# Shaping a minibinder against an RloB domain-containing protein

A methionine on one of the target's helices stands out at this site, with several binder side chains gathered around it. The target is an RloB domain-containing protein from Actinomycetes, and the binder is a 63-residue miniprotein with three helices. All structures and binding outcomes here are computed predictions, and none has been measured in an assay.

Target sequence: MPRDRRRASTSLKRKVAVRGPRKTVVVFCEGRRSEPEYLEALKREPDVKDAAAVDLRIERRATGSVPLTLVRLAIDARERSEREEGEIDEFWCVFDVEWPENHPNLREAMDLAARHGIRLAVSNPCFELWLVLHFRDCRAWLDNDAARRLRRACDGQVDKGVAGGSYMMGRHLAVERAAVLDRMHMRNAVMFPHDNPSSGMHRLVTAVSPQAL

Starting binder: MSKDEQEWKALFQFLKYDFQVDFEDLDYDSLREYIDKYGLDVAKYDDEKLDRVFDFFERELAK

This is the structural model for those sequences.
Amino acid sequence: MPRDRRRASTSLKRKVAVRGPRKTVVVFCEGRRSEPEYLEALKREPDVKDAAAVDLRIERRATGSVPLTLVRLAIDARERSEREEGEIDEFWCVFDVEWPENHPNLREAMDLAARHGIRLAVSNPCFELWLVLHFRDCRAWLDNDAARRLRRACDGQVDKGVAGGSYMMGRHLAVERAAVLDRMHMRNAVMFPHDNPSSGMHRLVTAVSPQAL
Amino acid sequence: MSKDEQEWKALFQFLKYDFQVDFEDLDYDSLREYIDKYGLDVAKYDDEKLDRVFDFFERELAK
């Protein structure tokens, strides 16, 4: 008999290996500019920097890698960390679905990440959708070009990358808006890669900013 | 597939890929928490329906 699911447990069965006051999170980014710049700005926020609860590390050497390659690099880093001291608590990859033409091997990348405990922050169609959510709701399907146009309409400075203050001020709203998108797709039974628009970045932001819940 | 099973497949993919839960550790209470958190109507999920969800998950994991 497999597990007895009728147990009415209210508790989380969590065995947490507590190591000092800081959780260490390493993030591997596909994008060369916007994603790392956004995460660096997040890292500098007082509720991230001063809380001392999270050590956020951004791995830039993997930029330009397609999703499957990015996940393989994160797995290699996780395996090295486990052999040494296991000081890194979470490994994340940030990449896009892309529309109208999806990134290659997305399903394989997601399967591989799940098997090896690599967390994903996937933006559909692309990271620009996540940036748009800092300024407004966005619920209608859009491709990469539409997402870029909408971002330009919102912040006006696409060529400067992610300017720190304006995005960080809106990040809590972006988290809420992305969660609404997740619930919308769930209610409609819309699944990857057709869950456009969406972004898993809100889960990453929450993981490194516990007080932003 | 039925409308319910389409919902459960979406939930399964979310739990597997986004939250990366250990499916063996799910119980009625934790599954209800995920159902509620992600916008499904948890009031419609009595124990019998949760058993059907768990059976569905077992089939998906076997693929």

That methionine is the target's Met186, initially contacted by binder Leu11, Phe14, Tyr38 and Leu40. The binder's first helix also runs past target Met191, Met110 and Arg203, while its other helices meet the target's arginine-rich N-terminal stretch. Each candidate is made from the best design so far, called the parent, and compared with it.

## Helix 1, the loop and the start of helix 2

The first candidate has glycine in place of binder Gln13, which rests against target Met191. With this substitution, predicted binding is weaker than for the parent, so it is dropped. The model cannot place the candidate reliably on the target. Glycine removes the side chain and tends to destabilize helices, and either effect could be responsible.

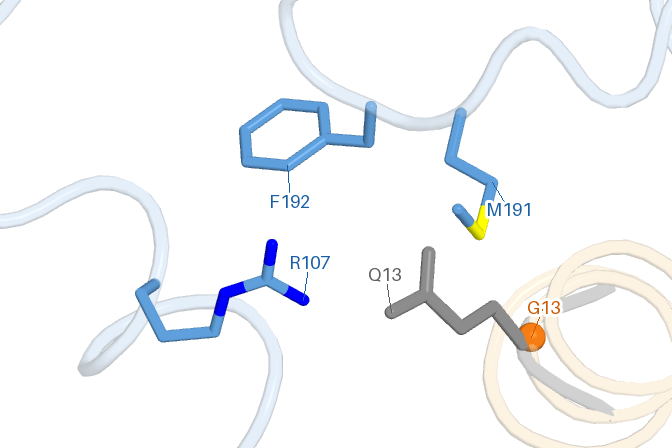
Glycine in place of Gln13, overlaid on the parent's pose near target Arg107, Met191 and Phe192, with the old side chain gray, the new residue orange and target residues blue. Each close-up shows one of several predicted models, with close polar atoms joined by dashes; the description keeps to bonds found in a majority of the models.

Next come phenylalanine in place of binder Glu7 and valine in place of Asp27. Glu7 grazes target Met186, Arg187 and Ala189, and Asp27 grazes target Arg5 and Arg7. For this variant, binding is predicted to deteriorate, and no dependable pose emerges. Both substitutions remove a negative charge near arginines, which may matter, but their effects cannot be separated.

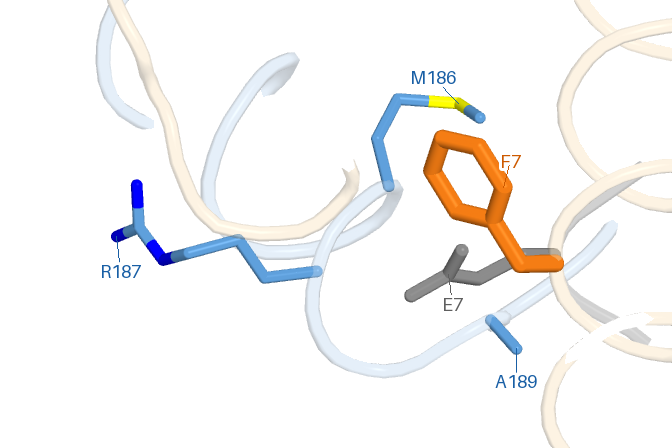
Phenylalanine in place of Glu7, beside target Met186, Arg187 and Ala189.

In the binder's loop, try asparagine in place of Gln20 and isoleucine in place of Phe23. Gln20 hydrogen-bonds to the backbone of target Ile118, while Phe23 only brushes target Arg3. The expected effect is that binding gets weaker, and the model is unsure where the binder sits. Asparagine may be too short to reach that backbone, though the isoleucine could also contribute.

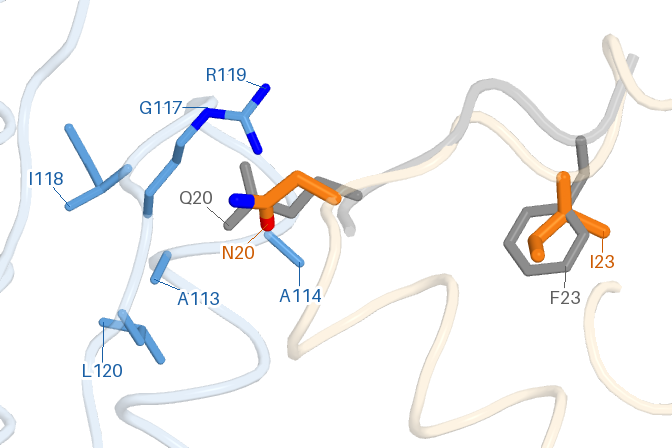
Asparagine in place of Gln20 and isoleucine in place of Phe23, overlaid on the parent's pose near target Gly117, Ile118 and Arg119.

Another candidate puts lysine in place of binder Tyr28, which lies against target Arg5 and Arg6 and shares a backbone-to-backbone hydrogen bond with Arg5. In terms of predicted binding, this is a step backward from the parent. Its position on the target is uncertain. An aromatic ring can lie comfortably along arginine side chains, whereas lysine plausibly repels them.

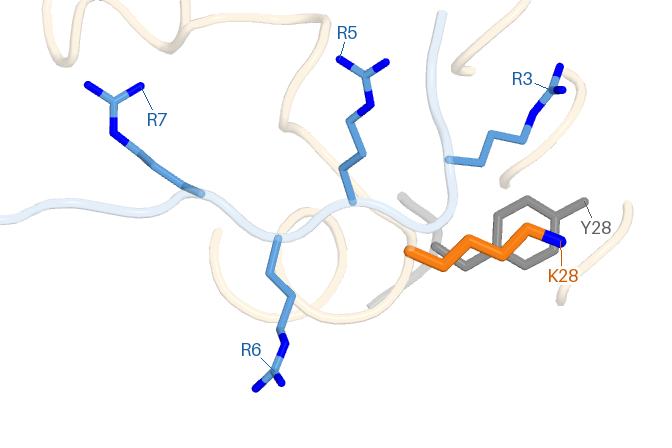
Lysine in place of Tyr28, beside target Arg3, Arg5, Arg6 and Arg7.

Binder Phe19 makes only glancing contact with target Arg119 and Arg203. Introduce arginine in place of Phe19 and what you get is a predicted decline in binding, with no convincing docked arrangement. Adding positive charge near these arginines is a reasonable suspect.

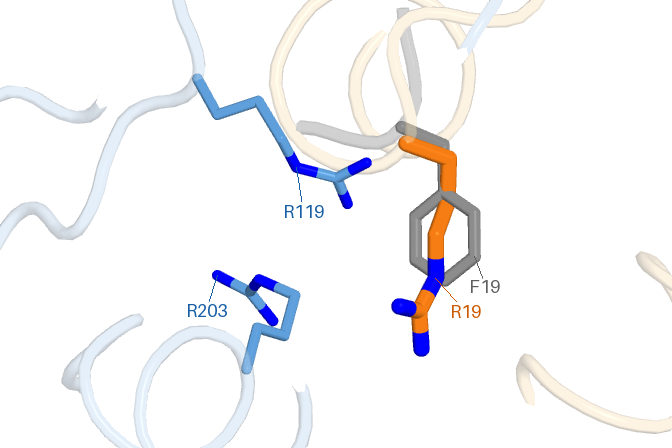
Arginine in place of Phe19, near target Arg119 and Arg203.

## Around Met191, Ile118 and Asp111

Now take glycine in place of binder Ala10, whose methyl group touches target Met191. One would expect this variant to bind more weakly than the parent. The model settles on no trustworthy pose, perhaps because a small nonpolar contact disappears and the helix becomes more flexible.

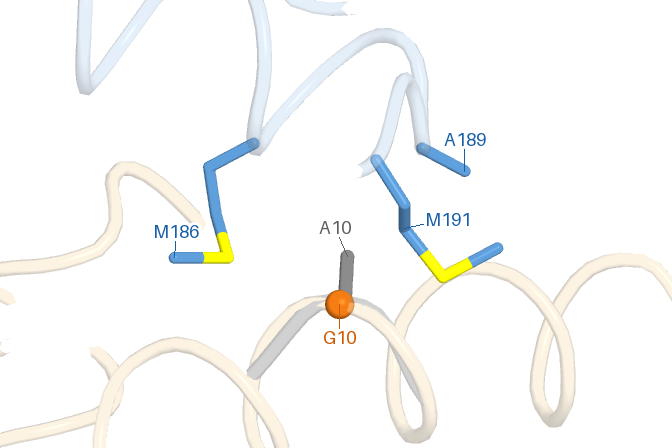
Glycine in place of Ala10, overlaid on the parent's pose by target Met186, Ala189 and Met191.

The next substitution is glutamate in place of binder Gln20, the partner of target Ile118's backbone. With glutamate there, computed binding is weaker than for the parent, and the placement is unreliable. Glutamate has the same reach as glutamine but lacks its amide hydrogens, which suggests that this position needs a hydrogen-bond donor.

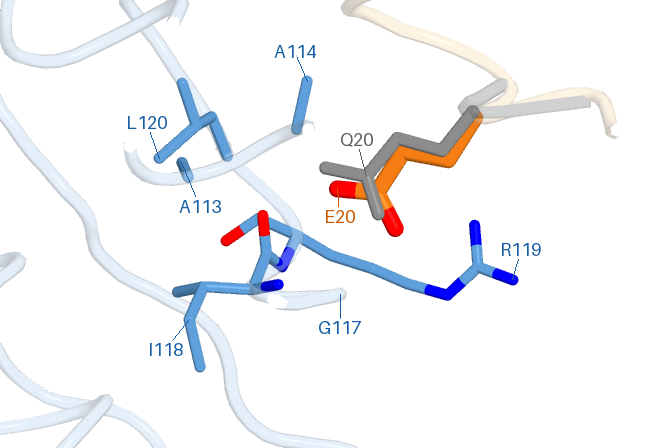
Glutamate in place of Gln20, overlaid on the parent's pose near target Gly117, Ile118 and Arg119.

One candidate pairs phenylalanine in place of binder Tyr17 with asparagine in place of Glu24. Tyr17 sits against target Met110, Asp111 and Ala114 and hydrogen-bonds to Asp111, while Glu24 bonds through its backbone to target Arg3. For this pair, modelled binding worsens, and the complex is poorly defined. Losing the tyrosine hydroxyl could explain it, but so could losing an acid near the target's arginines.

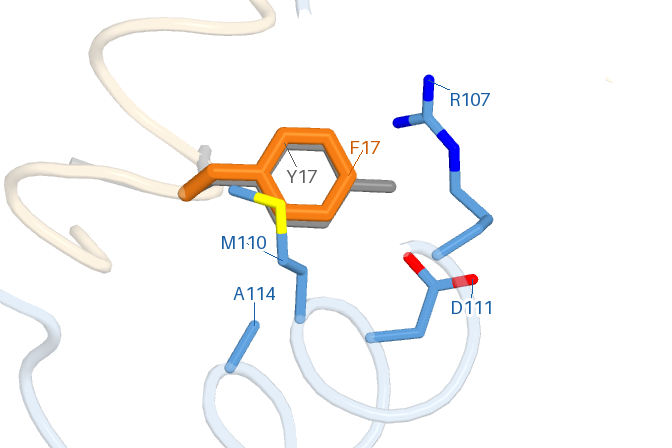
Phenylalanine in place of Tyr17, beside target Met110, Asp111 and Ala114.

Then come threonine in place of binder Lys9, which leans on target Met191, and glutamate in place of Leu26, which skims target Arg3 and Arg5. The predicted effect is weaker binding, without a credible pose. Threonine is shorter and less suited to a helix, and glutamate replaces a nonpolar side chain, so either may be at fault.

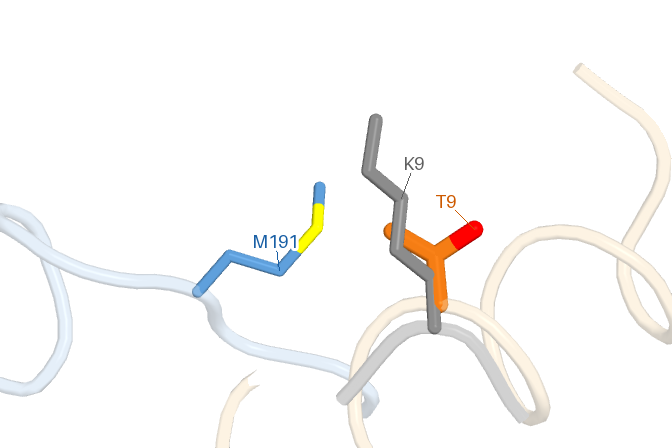
Threonine in place of Lys9, next to target Met191.

## The face toward Met186 and Arg203

Consider glutamate in place of binder Leu11, one of the side chains against target Met186. In terms of modelled binding, it is a setback, and the candidate cannot be docked with confidence. A carboxylate is probably a poor fit in this nonpolar cluster. None of the substitutions so far is kept, so the starting design is still the parent.

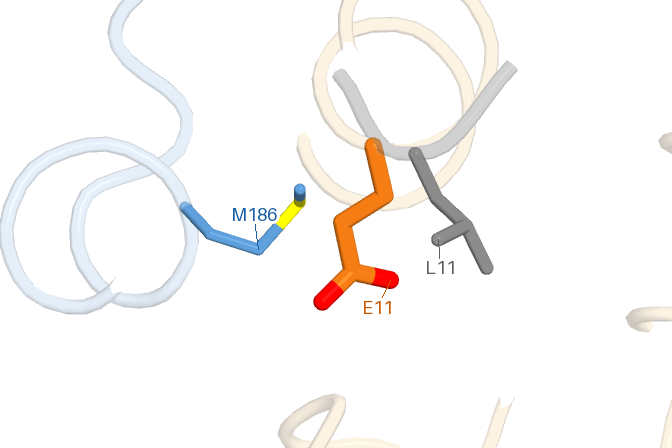
Glutamate in place of Leu11, overlaid on the parent's pose beside target Met186.

Back at the binder position touching target Met191, the next candidate has valine in place of Ala10. Introduce it and you get a predicted improvement in binding, so this becomes the parent. Val10 keeps the Met191 contact and also reaches target Met186 and Ala189. Elsewhere, binder Tyr38 gains contact with target Asp182, while binder Glu24 and Asp29 let go of target Arg3 and Ser9, respectively. Taken with the glycine result, this suggests a nonpolar hollow that valine fills better than smaller residues do.

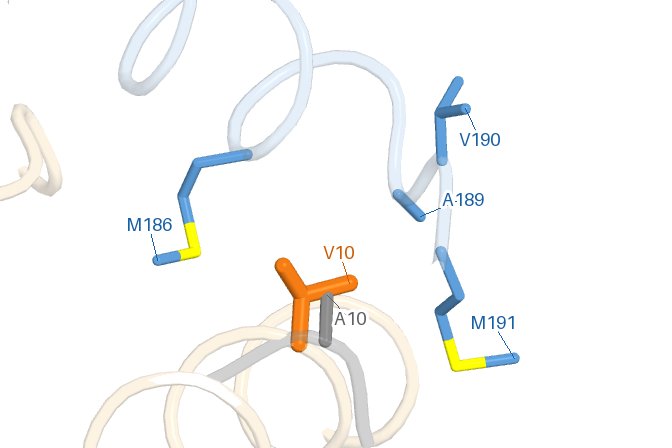
Valine in place of Ala10, among target Met186, Ala189, Val190 and Met191.

Further along helix 1 comes tyrosine in place of binder Asp18, which lies against target Arg203 and forms a salt bridge with it. One would expect this variant to bind far more tightly than the parent, and it is carried forward. Tyr18 gives up the salt bridge but stays against Arg203 and reaches target Met110. Binder Gln13 now contacts target Phe192 and hydrogen-bonds to its backbone, although binder Gln20 slips off target Arg119. Burying a broad ring between methionine and arginine appears to be worth more than the charge pair.

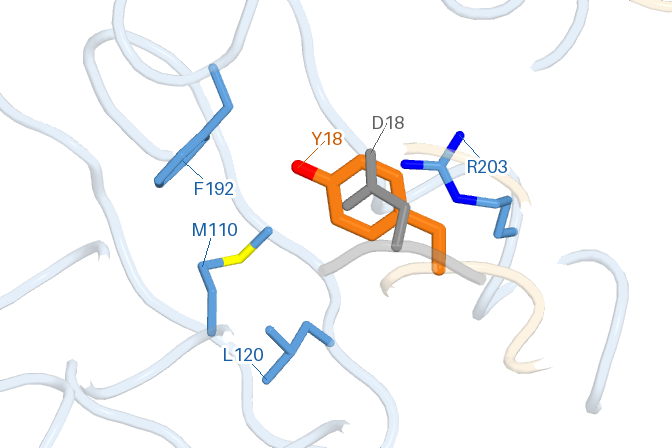
Tyrosine in place of Asp18, with target Met110, Leu120, Phe192 and Arg203.

The next candidate combines lysine in place of binder Gln6 with glutamate in place of Phe19. Gln6 grazes target Ala189. In this parent, Phe19 rests on target Arg203 and bonds through its backbone to target Arg119. With both substitutions, predicted binding is stronger than for the parent, and both are kept.

Lys6 still only grazes Ala189, and Glu19 retains the backbone bond while losing the Arg203 contact. Binder Tyr18 now also touches target Leu120, and binder Asp27 hydrogen-bonds to the backbone of target Ser9. A negative charge near arginines would fit the earlier decline with arginine at position 19, but no salt bridge appears, and neither substitution can be credited alone.

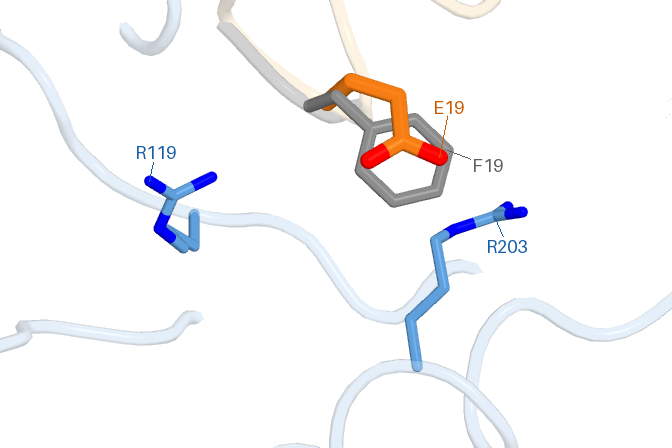
Glutamate in place of Phe19, near target Arg119 and Arg203.

## Helix 3 and the target's N terminus

On helix 3, try aspartate in place of binder Glu58 and glutamate in place of Arg59. Glu58 currently touches target Met1, and Arg59 has no lasting contact. For this variant, binding is predicted to persist about unchanged, so the parent stays. Asp58 forms salt bridges with target Arg3 and Arg5, Glu59 makes no stable contact, and binder Asp27 loses its bond to target Ser9. Salt bridges to an exposed, possibly mobile tail may add little.

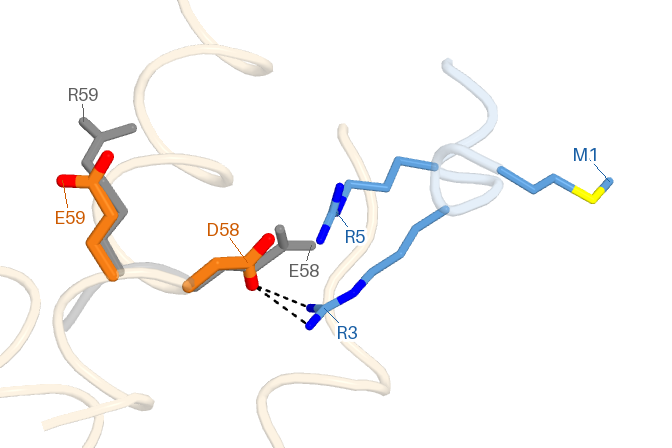
Aspartate in place of Glu58 and glutamate in place of Arg59, with target Met1, Arg3 and Arg5.

Aspartate in place of binder Glu58, the neighbor of target Met1, is also tried alone. The expected effect is that binding gets neither stronger nor weaker, and it is not adopted. This time Asp58 has no persistent target contact. Binder Tyr18 gains a backbone hydrogen bond to target Arg119, and the Asp27 bond is again lost. Similar outcomes with and without salt bridges suggest that position 58 contributes little.

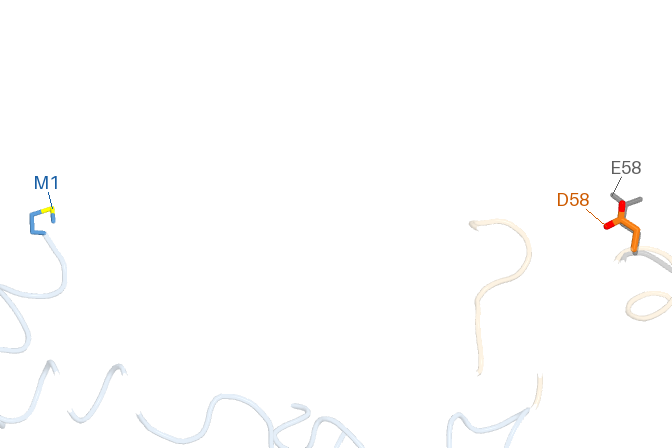
Aspartate in place of Glu58, near target Met1.

## The central contacts and the periphery

Now combine isoleucine in place of binder Leu11, which contacts target Met186, with aspartate in place of Tyr18, which contacts target Met110, Leu120 and Arg203. In terms of predicted binding, this is a large step backward, and the parent stands. Ile11 hardly reaches Met186. Asp18 restores the Arg203 salt bridge and bonds through its backbone to target Arg119, but leaves Met110 and Leu120. Binder Gln13 loses target Phe192 and binder Glu19 loses its backbone bond, while binder Leu40 picks up target Arg187. Given the earlier single substitution at position 18, losing tyrosine probably explains much of the drop, though isoleucine may add to it.

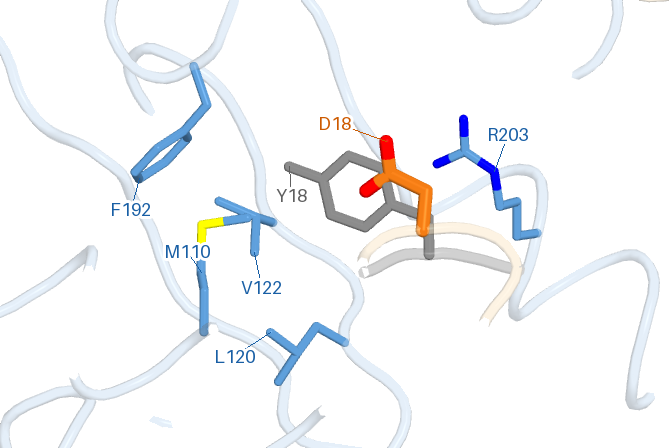
Aspartate in place of Tyr18, with target Met110, Leu120, Val122, Phe192 and Arg203.

Another pair is leucine in place of binder Lys3 and methionine in place of Gln20. Lys3 has no lasting target contact, whereas Gln20 lies against target Gly117 and Arg119 and bonds to the Ile118 backbone. Introduce both and you get a steep predicted decline in binding, with no reliable pose, so neither is kept. Methionine cannot donate that hydrogen bond, which fits the other results at position 20, although an effect of leucine cannot be excluded.

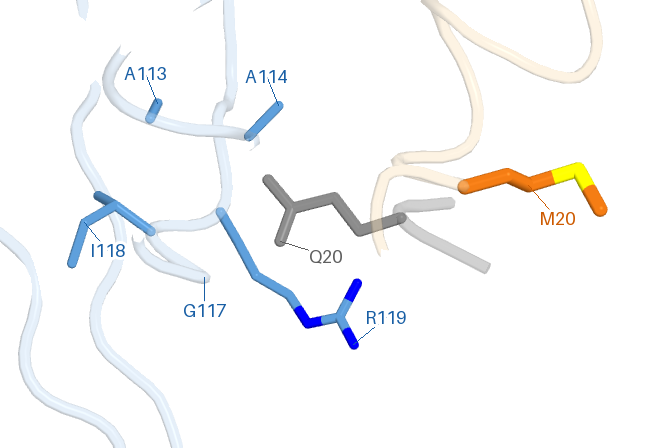
Methionine in place of Gln20, overlaid on the parent's pose near target Gly117, Ile118 and Arg119.

Serine in place of binder Asp46 changes a loop residue with no stable target contact. One would expect this variant to bind about as tightly as the parent, which is retained. Ser46 also stays clear of the target. Binder Asp27 and Tyr28 lose their hydrogen bonds to the backbone of target Ser9 and Arg5, respectively, a distant change that the contacts do not explain.

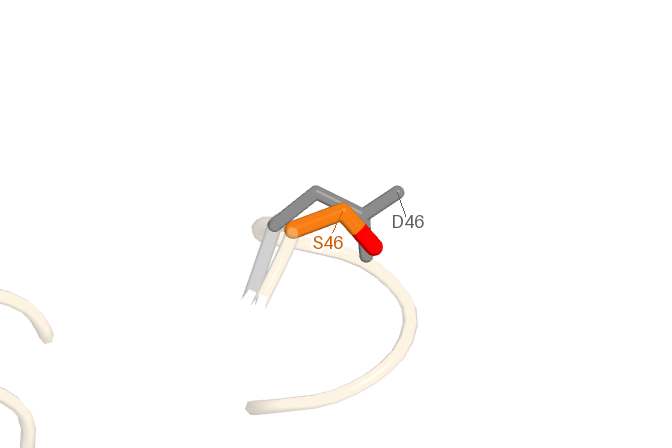
Serine in place of Asp46, with no target residue close enough to be drawn.

## What this target wants from a binder

The best design overall carries Lys6, Val10, Tyr18 and Glu19. It is predicted to bind far better than the starting design, with a confidently modelled interface.

Final binder: MSKDEKEWKVLFQFLKYYEQVDFEDLDYDSLREYIDKYGLDVAKYDDEKLDRVFDFFERELAK

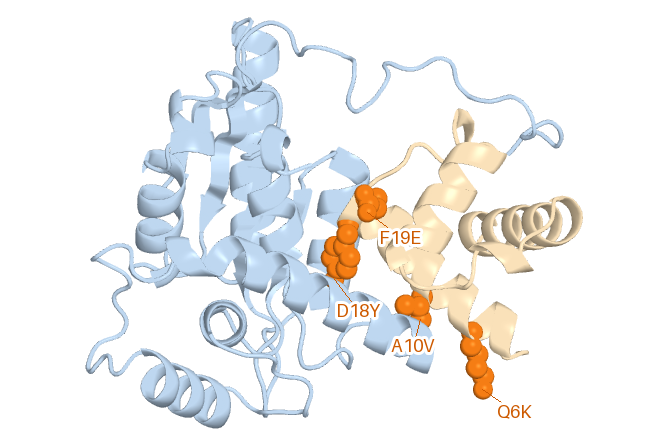
The final complex, with the target pale blue, the binder pale orange and side chains that differ from the start as orange spheres.

The predictions favor nonpolar coverage of target Met186 and Met191, with valine at binder position 10 and leucine at 11, alongside Phe14, Tyr38 and Leu40. Their clearest preference is tyrosine over aspartate at binder position 18, spanning target Met110, Leu120 and Arg203. They also favor keeping binder Gln13 by target Met191 and Phe192, Gln20 for the target's Ile118 backbone, and Tyr28 against target Arg5 and Arg6. Binder Tyr17 against target Asp111 and the Lys6 and Glu19 pair look worth keeping too, though none was tested alone.

The predictions argue against glycine at binder positions 10 and 13, an acid at 11 or 20, and positive charge at 19 or 28. The changes tried at binder positions 46, 58 and 59 make little computed difference. Although this site is rich in arginines, the predictions favor close packing and well-placed hydrogen bonds over extra salt bridges.